# Designing a minibinder against a TetR-type protein

The target is an HTH TetR-type domain-containing protein from Vibrionaceae, possibly just one domain of it. Its binding site is mostly helical, with aromatic and aliphatic side chains bordered by polar residues and a short loop.

Target sequence: MSKRAQTRERILQAAWQLFAESGYEETTTRQIARHAGVADGTVFSHFPNKLTLLREGMLSQLTQLSQLALTQHSGNGEFDTGMHLARTYYQYYFANVALSRALLKEVIWDLEYYQNFNQQLFDHVSQPPALKAKLPLLMDCYFMTLIRHLSKPDPDVSQALHELESKYRQILASSPH

The starting binder has 63 residues, forming two helices joined by a loop.

Starting sequence: MKKEKRMALMVFALPPALIFLPDSKGGDSDEDKFNLSDYGDDPKANVDAAFDFVEEIFDRVDE

In silico complex, binder last:
């Protein structure tokens, strides 16, 4: 690992400790620099702002969680694997409610980009035609169920996952027109 | 579309994309389409391949 990559990792670790201790909104990039033992300019060189730190840190953790979840999963079939992954991701977001909400604000009002991404994704994966027709609905249910439950005053991951699983079972059981 | 919007969407949409990637063998014939079964049974390799594929999709959207 290069010195730049080592410094980047130190900055991310410092940020996550401070987010947990002091809260996301209260943590400044200057505090992160001090905690990481680097100059303020070094932090800005790697991460132009706190929101970039949040995005990259959460994505890195979700990548690791994906690998772990697939290694640990012992269920049968695509639905059980899909629900195991969904459970892993929802548990992560609900363990990090303030961070998840901060990032959702950036996404929720640019749904054209979301729709373009989904179209390109679904056009370039190999899927049975019946399932392919349902992918936009399954993805929308995942995203909207997450948003609805994270927006509640006292978010409950068990309630969110129960609702998501119920929706998925209904969608996958329906016949194409 | 800016890198910031792409990264924010990746946090929330990229994991469920992994949920819906195919894992059945021999179900496709189109070389231009992604099939996770082409990457064997190694969970780490499968996740890396899926996320690399999703990055390529974002590149197409950003064109």
């Amino acid at each position: 690992m290069s010195k730049r990559a080592q410094t980047r990792e130190r900055i991310l670790q410092a940020a996550w400790q401070l987010f947990a201790e002091s809260g996301y909104e209260e943590t400044t990039t200057r505090q992160i620099a001090r905690h990481a033992g680097v100059a303020d300019g070094t932090v800005f060189s790697h991460f132009p702002n706190k929101l970039t730190l949040l995005r990259e840190g959460m994505l890195s953790q979700l990548t690791q969680l994906s690998q772990l979840a697939l290694t640990q999963h012992s269920g049968n079939g695509e639905f059980d694997t899909g629900m195991h992954l969904a459970r892993t991701y929802y548990q992560y977001y609900f363990a990090n409610v303030a961070l998840s909400r901060a990032l959702l604000k950036e996404v929720i009002w640019d749904l054209e980009y979301y729709q373009n991404f989904n179209q390109q994704l679904f056009d370039h994966v190999s899927q049975p035609p019946a399932l392919k027709a349902k992918l936009p609905l399954l993805m929308d249910c995942y995203f909207m169920t997450l948003i609805r439950h994270l927006s509640k005053p006292d978010p409950d991951v068990s309630q969110a996952l129960h609702e998501l699983e119920s929706k998925y079972r209904q969608i996958l059981a329906s016949s194409p027109h | 579309m800016k890198k910031e919007k792409r990264m924010a969407l990746m946090v929330f949409a990229l994991p469920p994309a992994l949920i819906f990637l195919p894992d059945s063998k021999g179900g496709d014939s189109d070389e231009d389409k992604f099939n996770l079964s082409d990457y064997g049974d190694d969970p780490k390799a499968n996740v890396d391949a899926a996320f690399d594929f999703v990055e390529e999709i974002f590149d197409r959207v950003d064109e």

All structures and binding outcomes here come from a model, and none has been measured. Each mutant is compared with the parent, the best design so far. Changed residues are always the binder's, and the residues they touch are the target's.

## Valine 61 to leucine

Val61, in the second helix, rests against Tyr113, Asn116, Phe117 and Gln120. Does leucine damage the interface?

No, binding is predicted to hold, and the parent stays. Leu61 meets the same residues, so its extra carbon seems to add little.

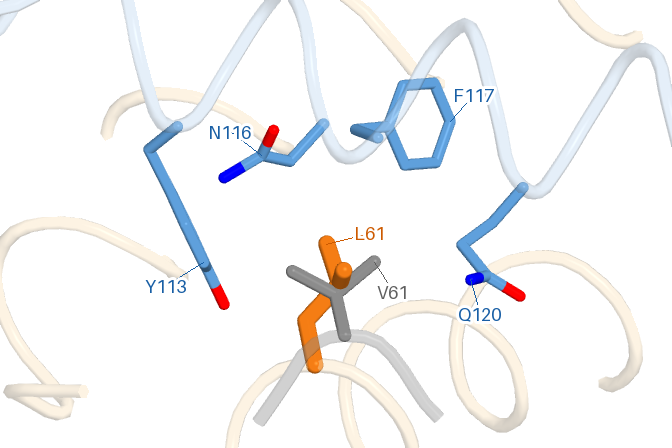
Valine 61 to leucine near Tyr113 and Phe117, with the old side chain gray, the new one orange and target residues blue. In every panel, a dashed line is a polar contact in that particular model; the description keeps to bonds found in a majority of the models.

## Proline 15 to serine and alanine 17 to serine

In the first helix, Pro15 touches Leu62 and Tyr89, while Ala17 touches Leu121. Do two serines weaken or strengthen the grip?

They weaken the predicted grip, and the parent stays. The model cannot place this mutant reliably. Hydroxyls may suit these greasy surroundings poorly, though either change could be responsible.

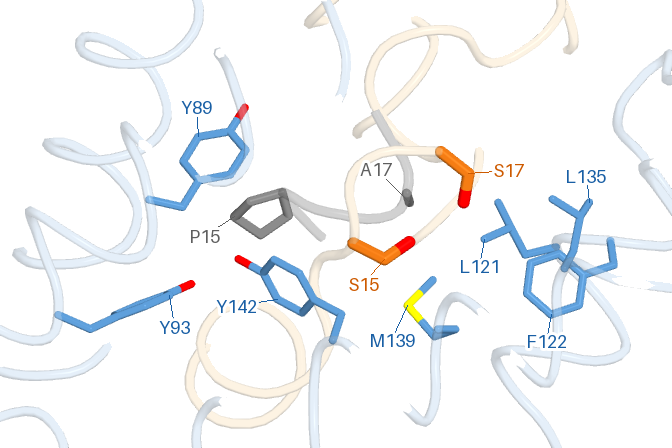
Proline 15 to serine and alanine 17 to serine, overlaid on the parent's pose near Tyr89 and Leu121.

## Proline 16 to glutamine and leucine 18 to proline

Pro16 lies against Met139 and Tyr142. Leu18, also in the first helix, grazes Ser66, Leu85 and Tyr89. Is this mutant a better or a worse binder?

A worse one, the model predicts, and it is dropped. Its position on the target is uncertain. Glutamine brings a polar group to a hydrophobic patch, and the new proline could distort the helix.

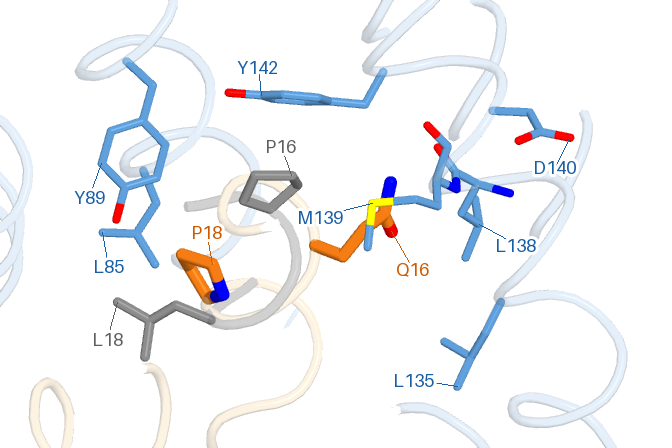
Proline 16 to glutamine and leucine 18 to proline, overlaid on the parent's pose near Leu85, Met139 and Tyr142.

## Lysine 33 to leucine and phenylalanine 53 to tryptophan

Lys33, in the loop, touches His124, Val125 and Ser126, near the like-charged Lys132. Phe53, in the second helix, meets Leu121, His124 and Val125. Do these changes enhance binding?

No, predicted binding is diminished, and the parent stays. No dependable pose emerges. Tryptophan's bulk or the loss of lysine may outweigh any relief from charge repulsion.

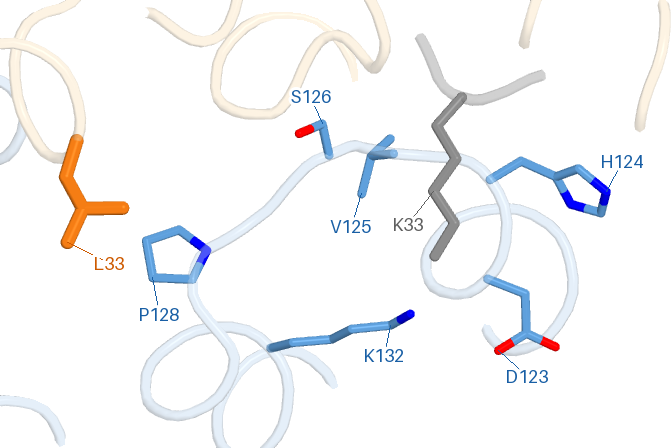
Lysine 33 to leucine, overlaid on the parent's pose near His124, Ser126 and Lys132.

## Phenylalanine 53 to tyrosine

Phe53 again starts against Leu121, His124 and Val125. Does tyrosine harm the interface?

No, binding likely holds, and the parent stays. Tyr53 keeps Leu121 and hydrogen-bonds to the backbone of His124, but loses Val125, apparently an even trade.

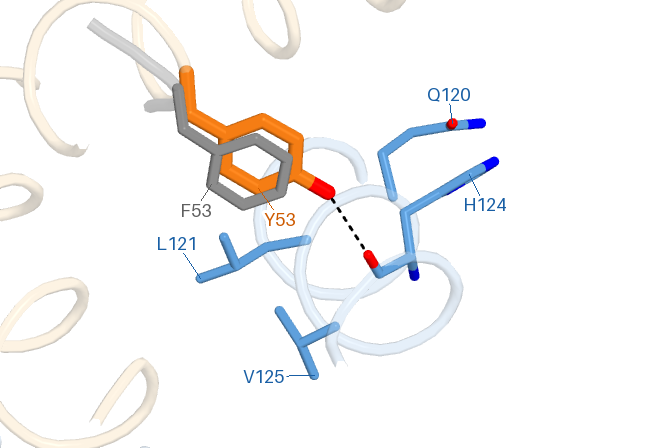
Phenylalanine 53 to tyrosine beside Leu121, His124 and Val125.

## Leucine 9 to phenylalanine

Leu9, in the first helix, touches Tyr113, Tyr114 and Phe117. Does phenylalanine loosen or tighten the grip?

It tightens the predicted grip, and this mutant becomes the parent. Phe9 keeps both tyrosines and exchanges Phe117 for Val107 and Asp110. A broad ring probably fills this aromatic corner better.

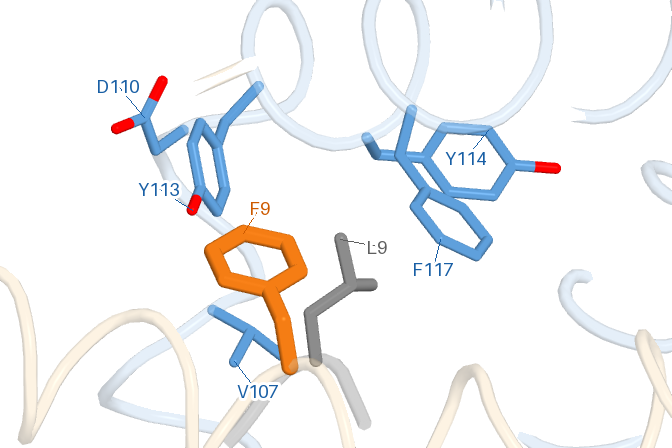
Leucine 9 to phenylalanine among Val107, Asp110, Tyr113, Tyr114 and Phe117.

## Methionine 10 to histidine and aspartate 28 to glutamate

Met10, in the first helix, rests on Leu59, while Asp28 in the loop brushes Ser126 and Gln127. Do these changes make a better or a worse binder?

A worse one in the model, so the parent stays. His10 still meets Leu59, and Glu28 finds no lasting partner. The binder's Val11 and Phe51 lose Leu59, perhaps because the polar ring unsettles local packing, but neither change is tested alone.

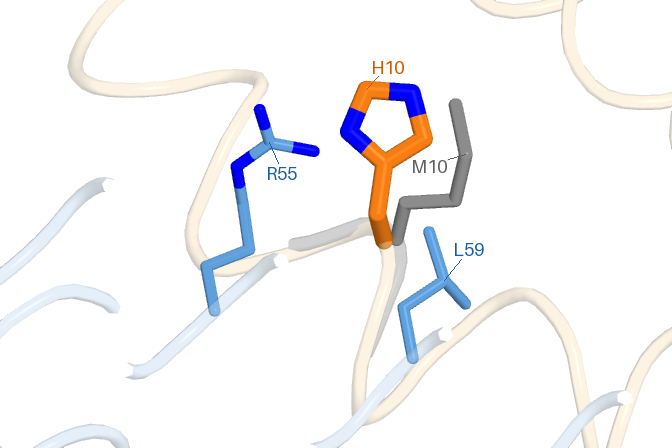
Methionine 10 to histidine beside Arg55 and Leu59.

## Leucine 18 to aspartate and aspartate 23 to serine

Leu18 skims Ser66, Leu85 and Tyr89. Asp23, further along the first helix, just reaches Glu78. Is binding enhanced in this mutant?

No, predicted binding falls sharply, and the mutant, which has no reliable pose, is discarded. Placing a charge beside Leu85 and Tyr89 is a plausible cause, though Ser23 may contribute.

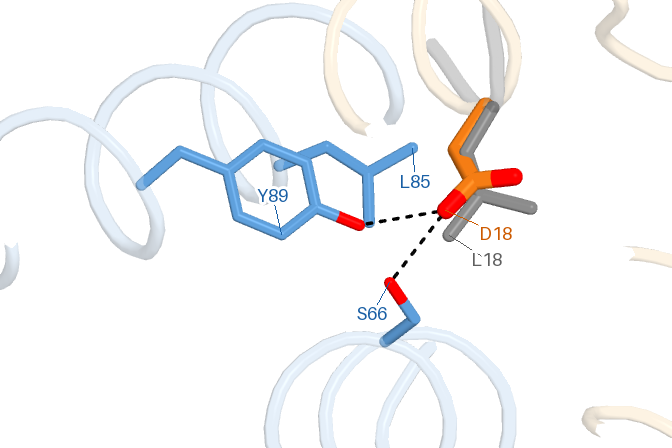
Leucine 18 to aspartate near Ser66, Leu85 and Tyr89.

## Arginine 6 to phenylalanine and aspartate 28 to glutamate

Arg6, in the first helix, grazes Tyr113, and Asp28 lightly touches Ser126 and Gln127. Do these changes damage the interface?

Yes, binding likely suffers badly, and the parent stays. The model settles on no clear pose, and such light contacts do not explain the loss. Both mutants carrying Glu28 fare worse, but each has a second change.

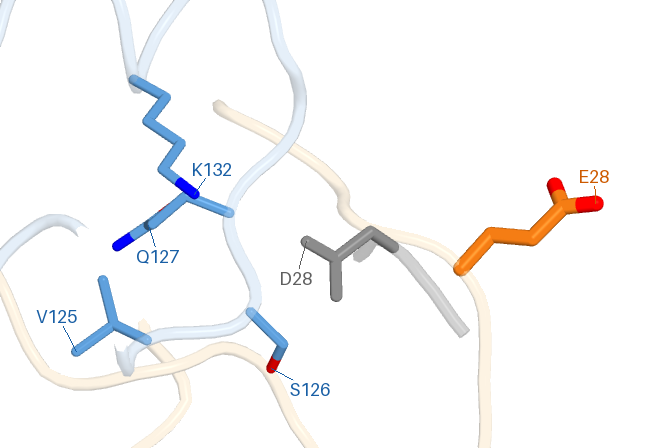
Aspartate 28 to glutamate, overlaid on the parent's pose near Ser126 and Gln127.

## Proline 16 to methionine

Pro16 now sits against Met139, Tyr142 and Phe143. Does methionine weaken or strengthen the grip?

It strengthens the computed grip, giving a new parent. Met16 keeps those partners and adds Tyr114. Its long nonpolar side chain probably fills the pocket more fully, and it restores a backbone NH to the helix.

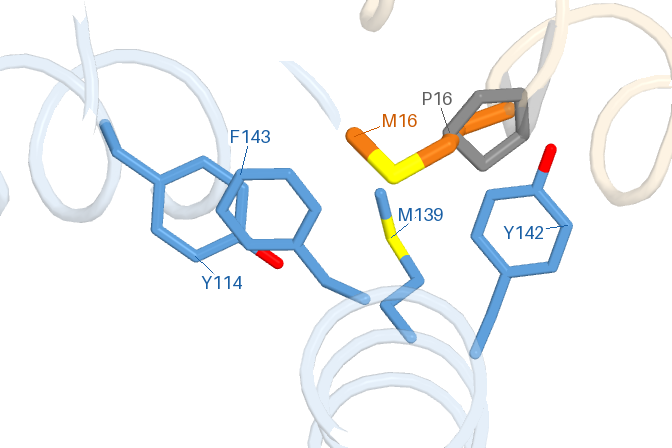
Proline 16 to methionine among Tyr114, Met139, Tyr142 and Phe143.

## Phenylalanine 58 to tryptophan

Phe58, in the second helix, leans on Tyr113 and Phe117. Does tryptophan make a better or a worse binder?

A worse one is predicted, and the parent stays. Trp58 touches the same pair, so the contacts give no explanation. The larger ring may be harder to accommodate.

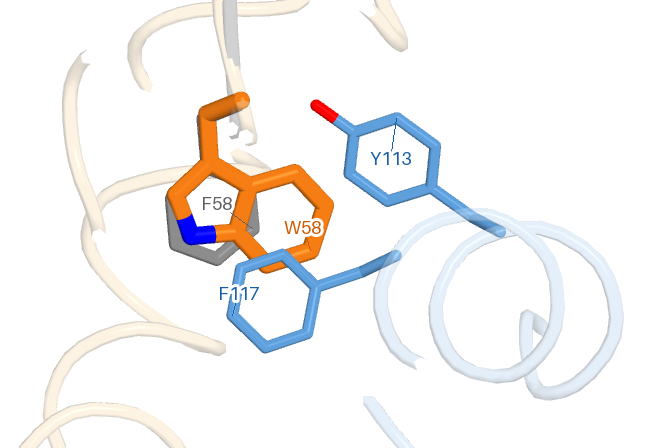
Phenylalanine 58 to tryptophan beside Tyr113 and Phe117.

## Phenylalanine 9 to leucine

Phe9 touches Val107, Asp110, Tyr113 and Tyr114. Does returning to leucine enhance binding now that the binder has Met16?

No, modelled binding is diminished, so Phe9 stays. Leu9 regains Phe117 but gives up Val107 and Asp110, and the binder's Met16 loses Tyr114. The ring may help its neighbor pack too.

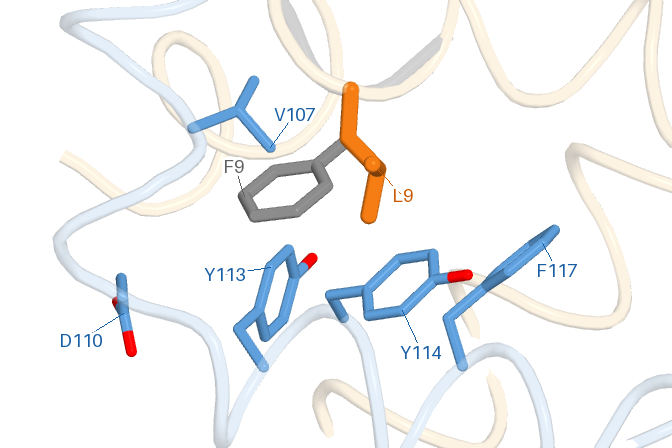
Phenylalanine 9 to leucine among Val107, Asp110, Tyr113, Tyr114 and Phe117.

## Glutamate 4 to tyrosine

Glu4, early in the first helix, lies against Arg55. Does tyrosine hurt the interface?

Yes, binding likely suffers, and the parent stays. Tyr4 leaves Arg55, touches Leu51 and hydrogen-bonds to Glu106. These contacts apparently cannot replace a negative charge beside the arginine.

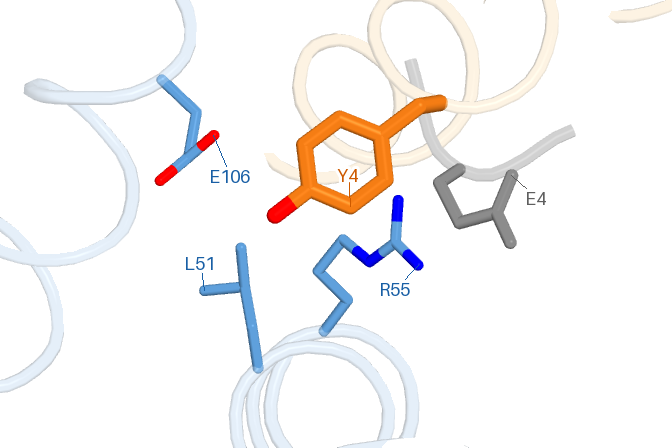
Glutamate 4 to tyrosine near Leu51, Arg55 and Glu106.

## Isoleucine 19 to glutamate

Ile19, in the first helix, nestles among Gly82, Leu85, Ala86, Tyr89 and Tyr142. Does glutamate loosen or tighten the grip?

It greatly loosens the predicted grip, and the parent stays. The mutant cannot be placed with confidence. A carboxylate in this pocket would probably shed its water without finding a compensating charge.

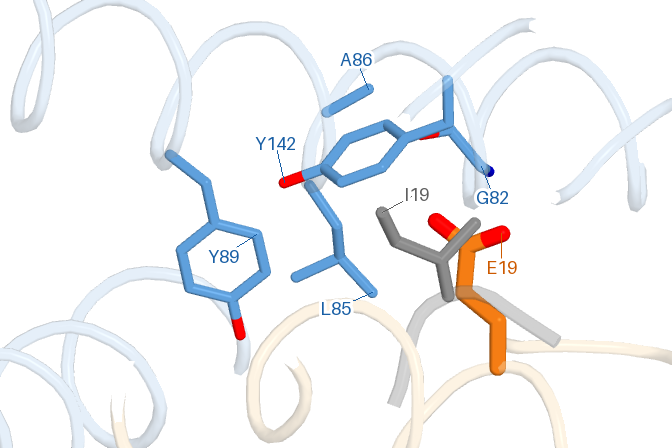
Isoleucine 19 to glutamate, overlaid on the parent's pose among Leu85, Ala86, Tyr89 and Tyr142.

## Methionine 7 to arginine and aspartate 23 to phenylalanine

Met7, in the first helix, touches Arg55 and Glu56. Asp23 now has no consistent partner. Is this mutant a better or a worse binder?

A better one by prediction, and it becomes the parent. Arg7 forms a salt bridge with Glu56, while Phe23 reaches Glu78, Phe79, Leu131 and Leu135. Either the charge pairing or the added hydrophobic contact could account for the gain.

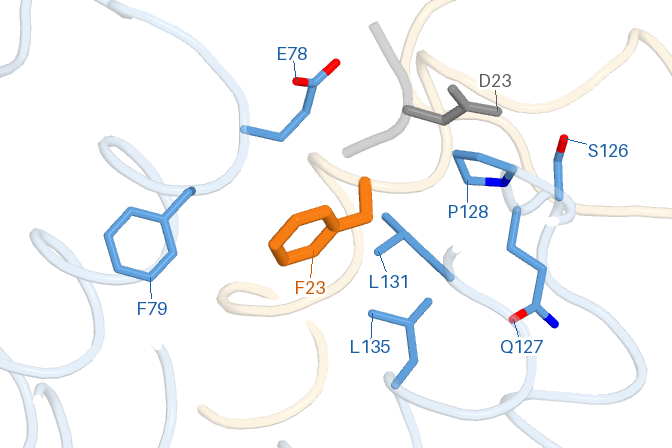
Aspartate 23 to phenylalanine near Glu78, Phe79, Leu131 and Leu135.

## Methionine 10 to isoleucine

Met10 still rests on Leu59. Does isoleucine enhance binding?

No, predicted binding is essentially unaltered, so Met10 stays. Ile10 keeps Leu59 and adds Arg55, while the salt bridge to the target's Asp110 passes from the binder's Lys5 to its Arg6. Either nonpolar side chain seems adequate.

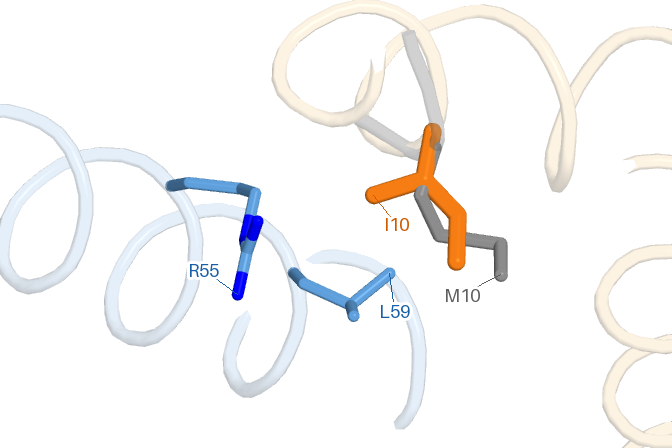
Methionine 10 to isoleucine beside Arg55 and Leu59.

## Serine 24 to glutamine

Ser24, late in the first helix, touches Ser126. Does glutamine damage the interface?

Yes, binding likely suffers, and the parent stays. Gln24 meets Gln127 instead, a switch that does not clearly explain the loss.

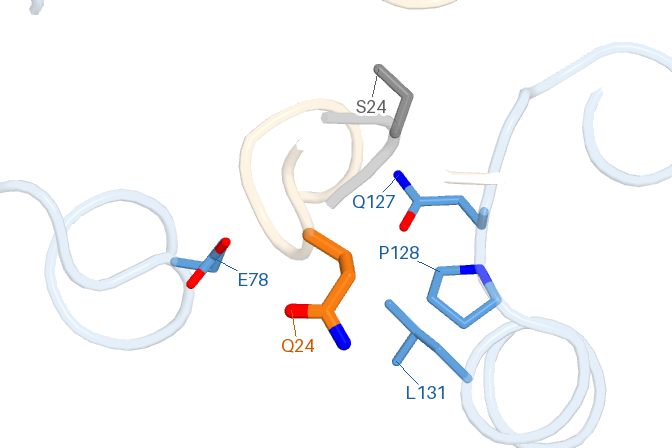
Serine 24 to glutamine near Gln127 and Pro128, with the parent overlaid on the mutant's pose.

## Phenylalanine 12 to leucine and proline 22 to serine

In the first helix, Phe12 sits among Tyr93, Leu103, Leu104, Val107, Phe143 and Leu146, while Pro22 now touches Glu78. Do these changes weaken or strengthen the grip?

Neither: the predicted grip is essentially unchanged, and the parent stays. Leu12 keeps only Tyr93 and Leu103, and Ser22 brushes Glu78, Thr81, Gly82 and Leu85. The binder's Phe20 gains Leu121, Phe122 and Val125, which may offset the lost packing.

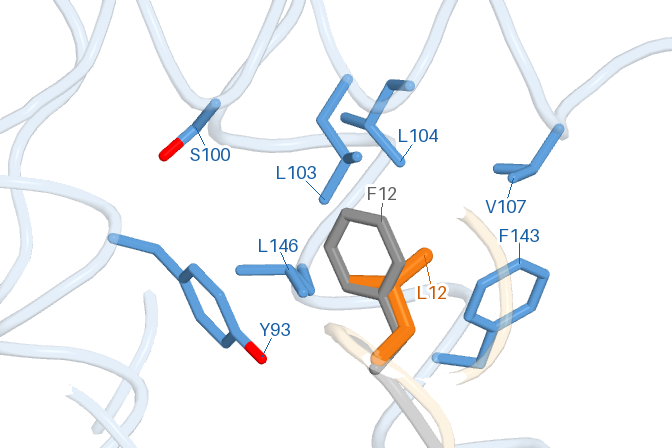
Phenylalanine 12 to leucine among Tyr93, Leu103, Leu104, Phe143 and Leu146.

## Proline 22 to valine and phenylalanine 58 to methionine

Pro22 rests on Glu78, and Phe58 on Tyr113 and Phe117. Do these changes make a better or a worse binder?

A better one, the model predicts, and both are kept. Val22 adds Thr81 and Leu85, while Met58 retains only Phe117. The binder's Leu14 and Leu18 now pack against the target's Leu62 and Leu85, respectively. Removing proline may seat the helix better, but the credit cannot be divided between the changes.

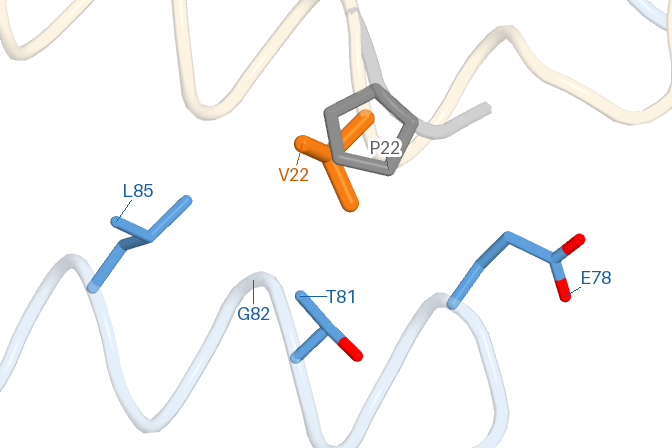
Proline 22 to valine beside Glu78, Thr81, Gly82 and Leu85.

## The resulting design

This last mutant is the best overall, with a confidently modelled interface and far better predicted binding than the starting design. It carries Arg7, Phe9, Met16, Val22, Phe23 and Met58.

Final sequence: MKKEKRRAFMVFALPMALIFLVFSKGGDSDEDKFNLSDYGDDPKANVDAAFDFVEEIMDRVDE

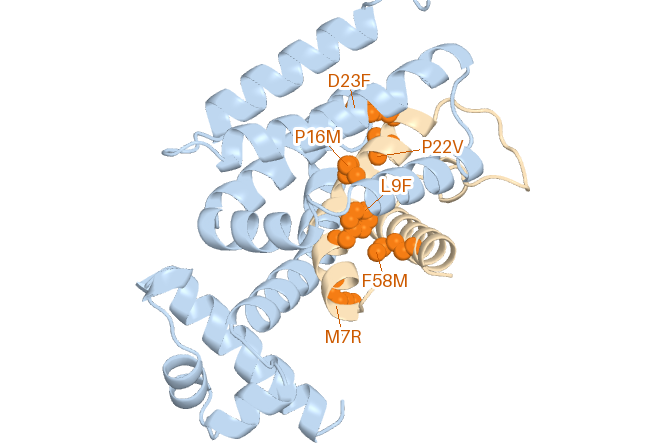
The final complex, with the target pale blue, the binder pale orange and side chains that differ from the start as orange spheres.

## What this target wants from a binder

The predictions favor a long hydrophobic face on the binder's first helix. Position 9 prefers an aromatic ring against the target's Tyr113 and Tyr114, position 16 a long nonpolar side chain against Met139 and Tyr142, and position 19 a hydrophobic one beside Leu85 and Tyr89. The binder's Val11, Phe12, Pro15 and Phe20 complete this face, although leucine at 12 is tolerated alongside Ser22. Val22 and Phe23 extend it, each supported only as part of a paired change.

Near the start of that helix, the predictions favor complementary charges: Glu4 facing the target's Arg55 and, less certainly, Arg7 facing Glu56. The binder's loop hydrogen-bonds through the backbone of Phe34 to the target's His124 and Ser126. Its second helix covers the target's Phe117 and Leu121 with nonpolar side chains, accepting modest substitutions at 53 and 61.

Above all, the predictions disfavor a negative charge at binder position 19. They also argue against tyrosine at 4, glutamine at 24 and tryptophan at 58, and, from paired changes only, against polar side chains at 15 through 18.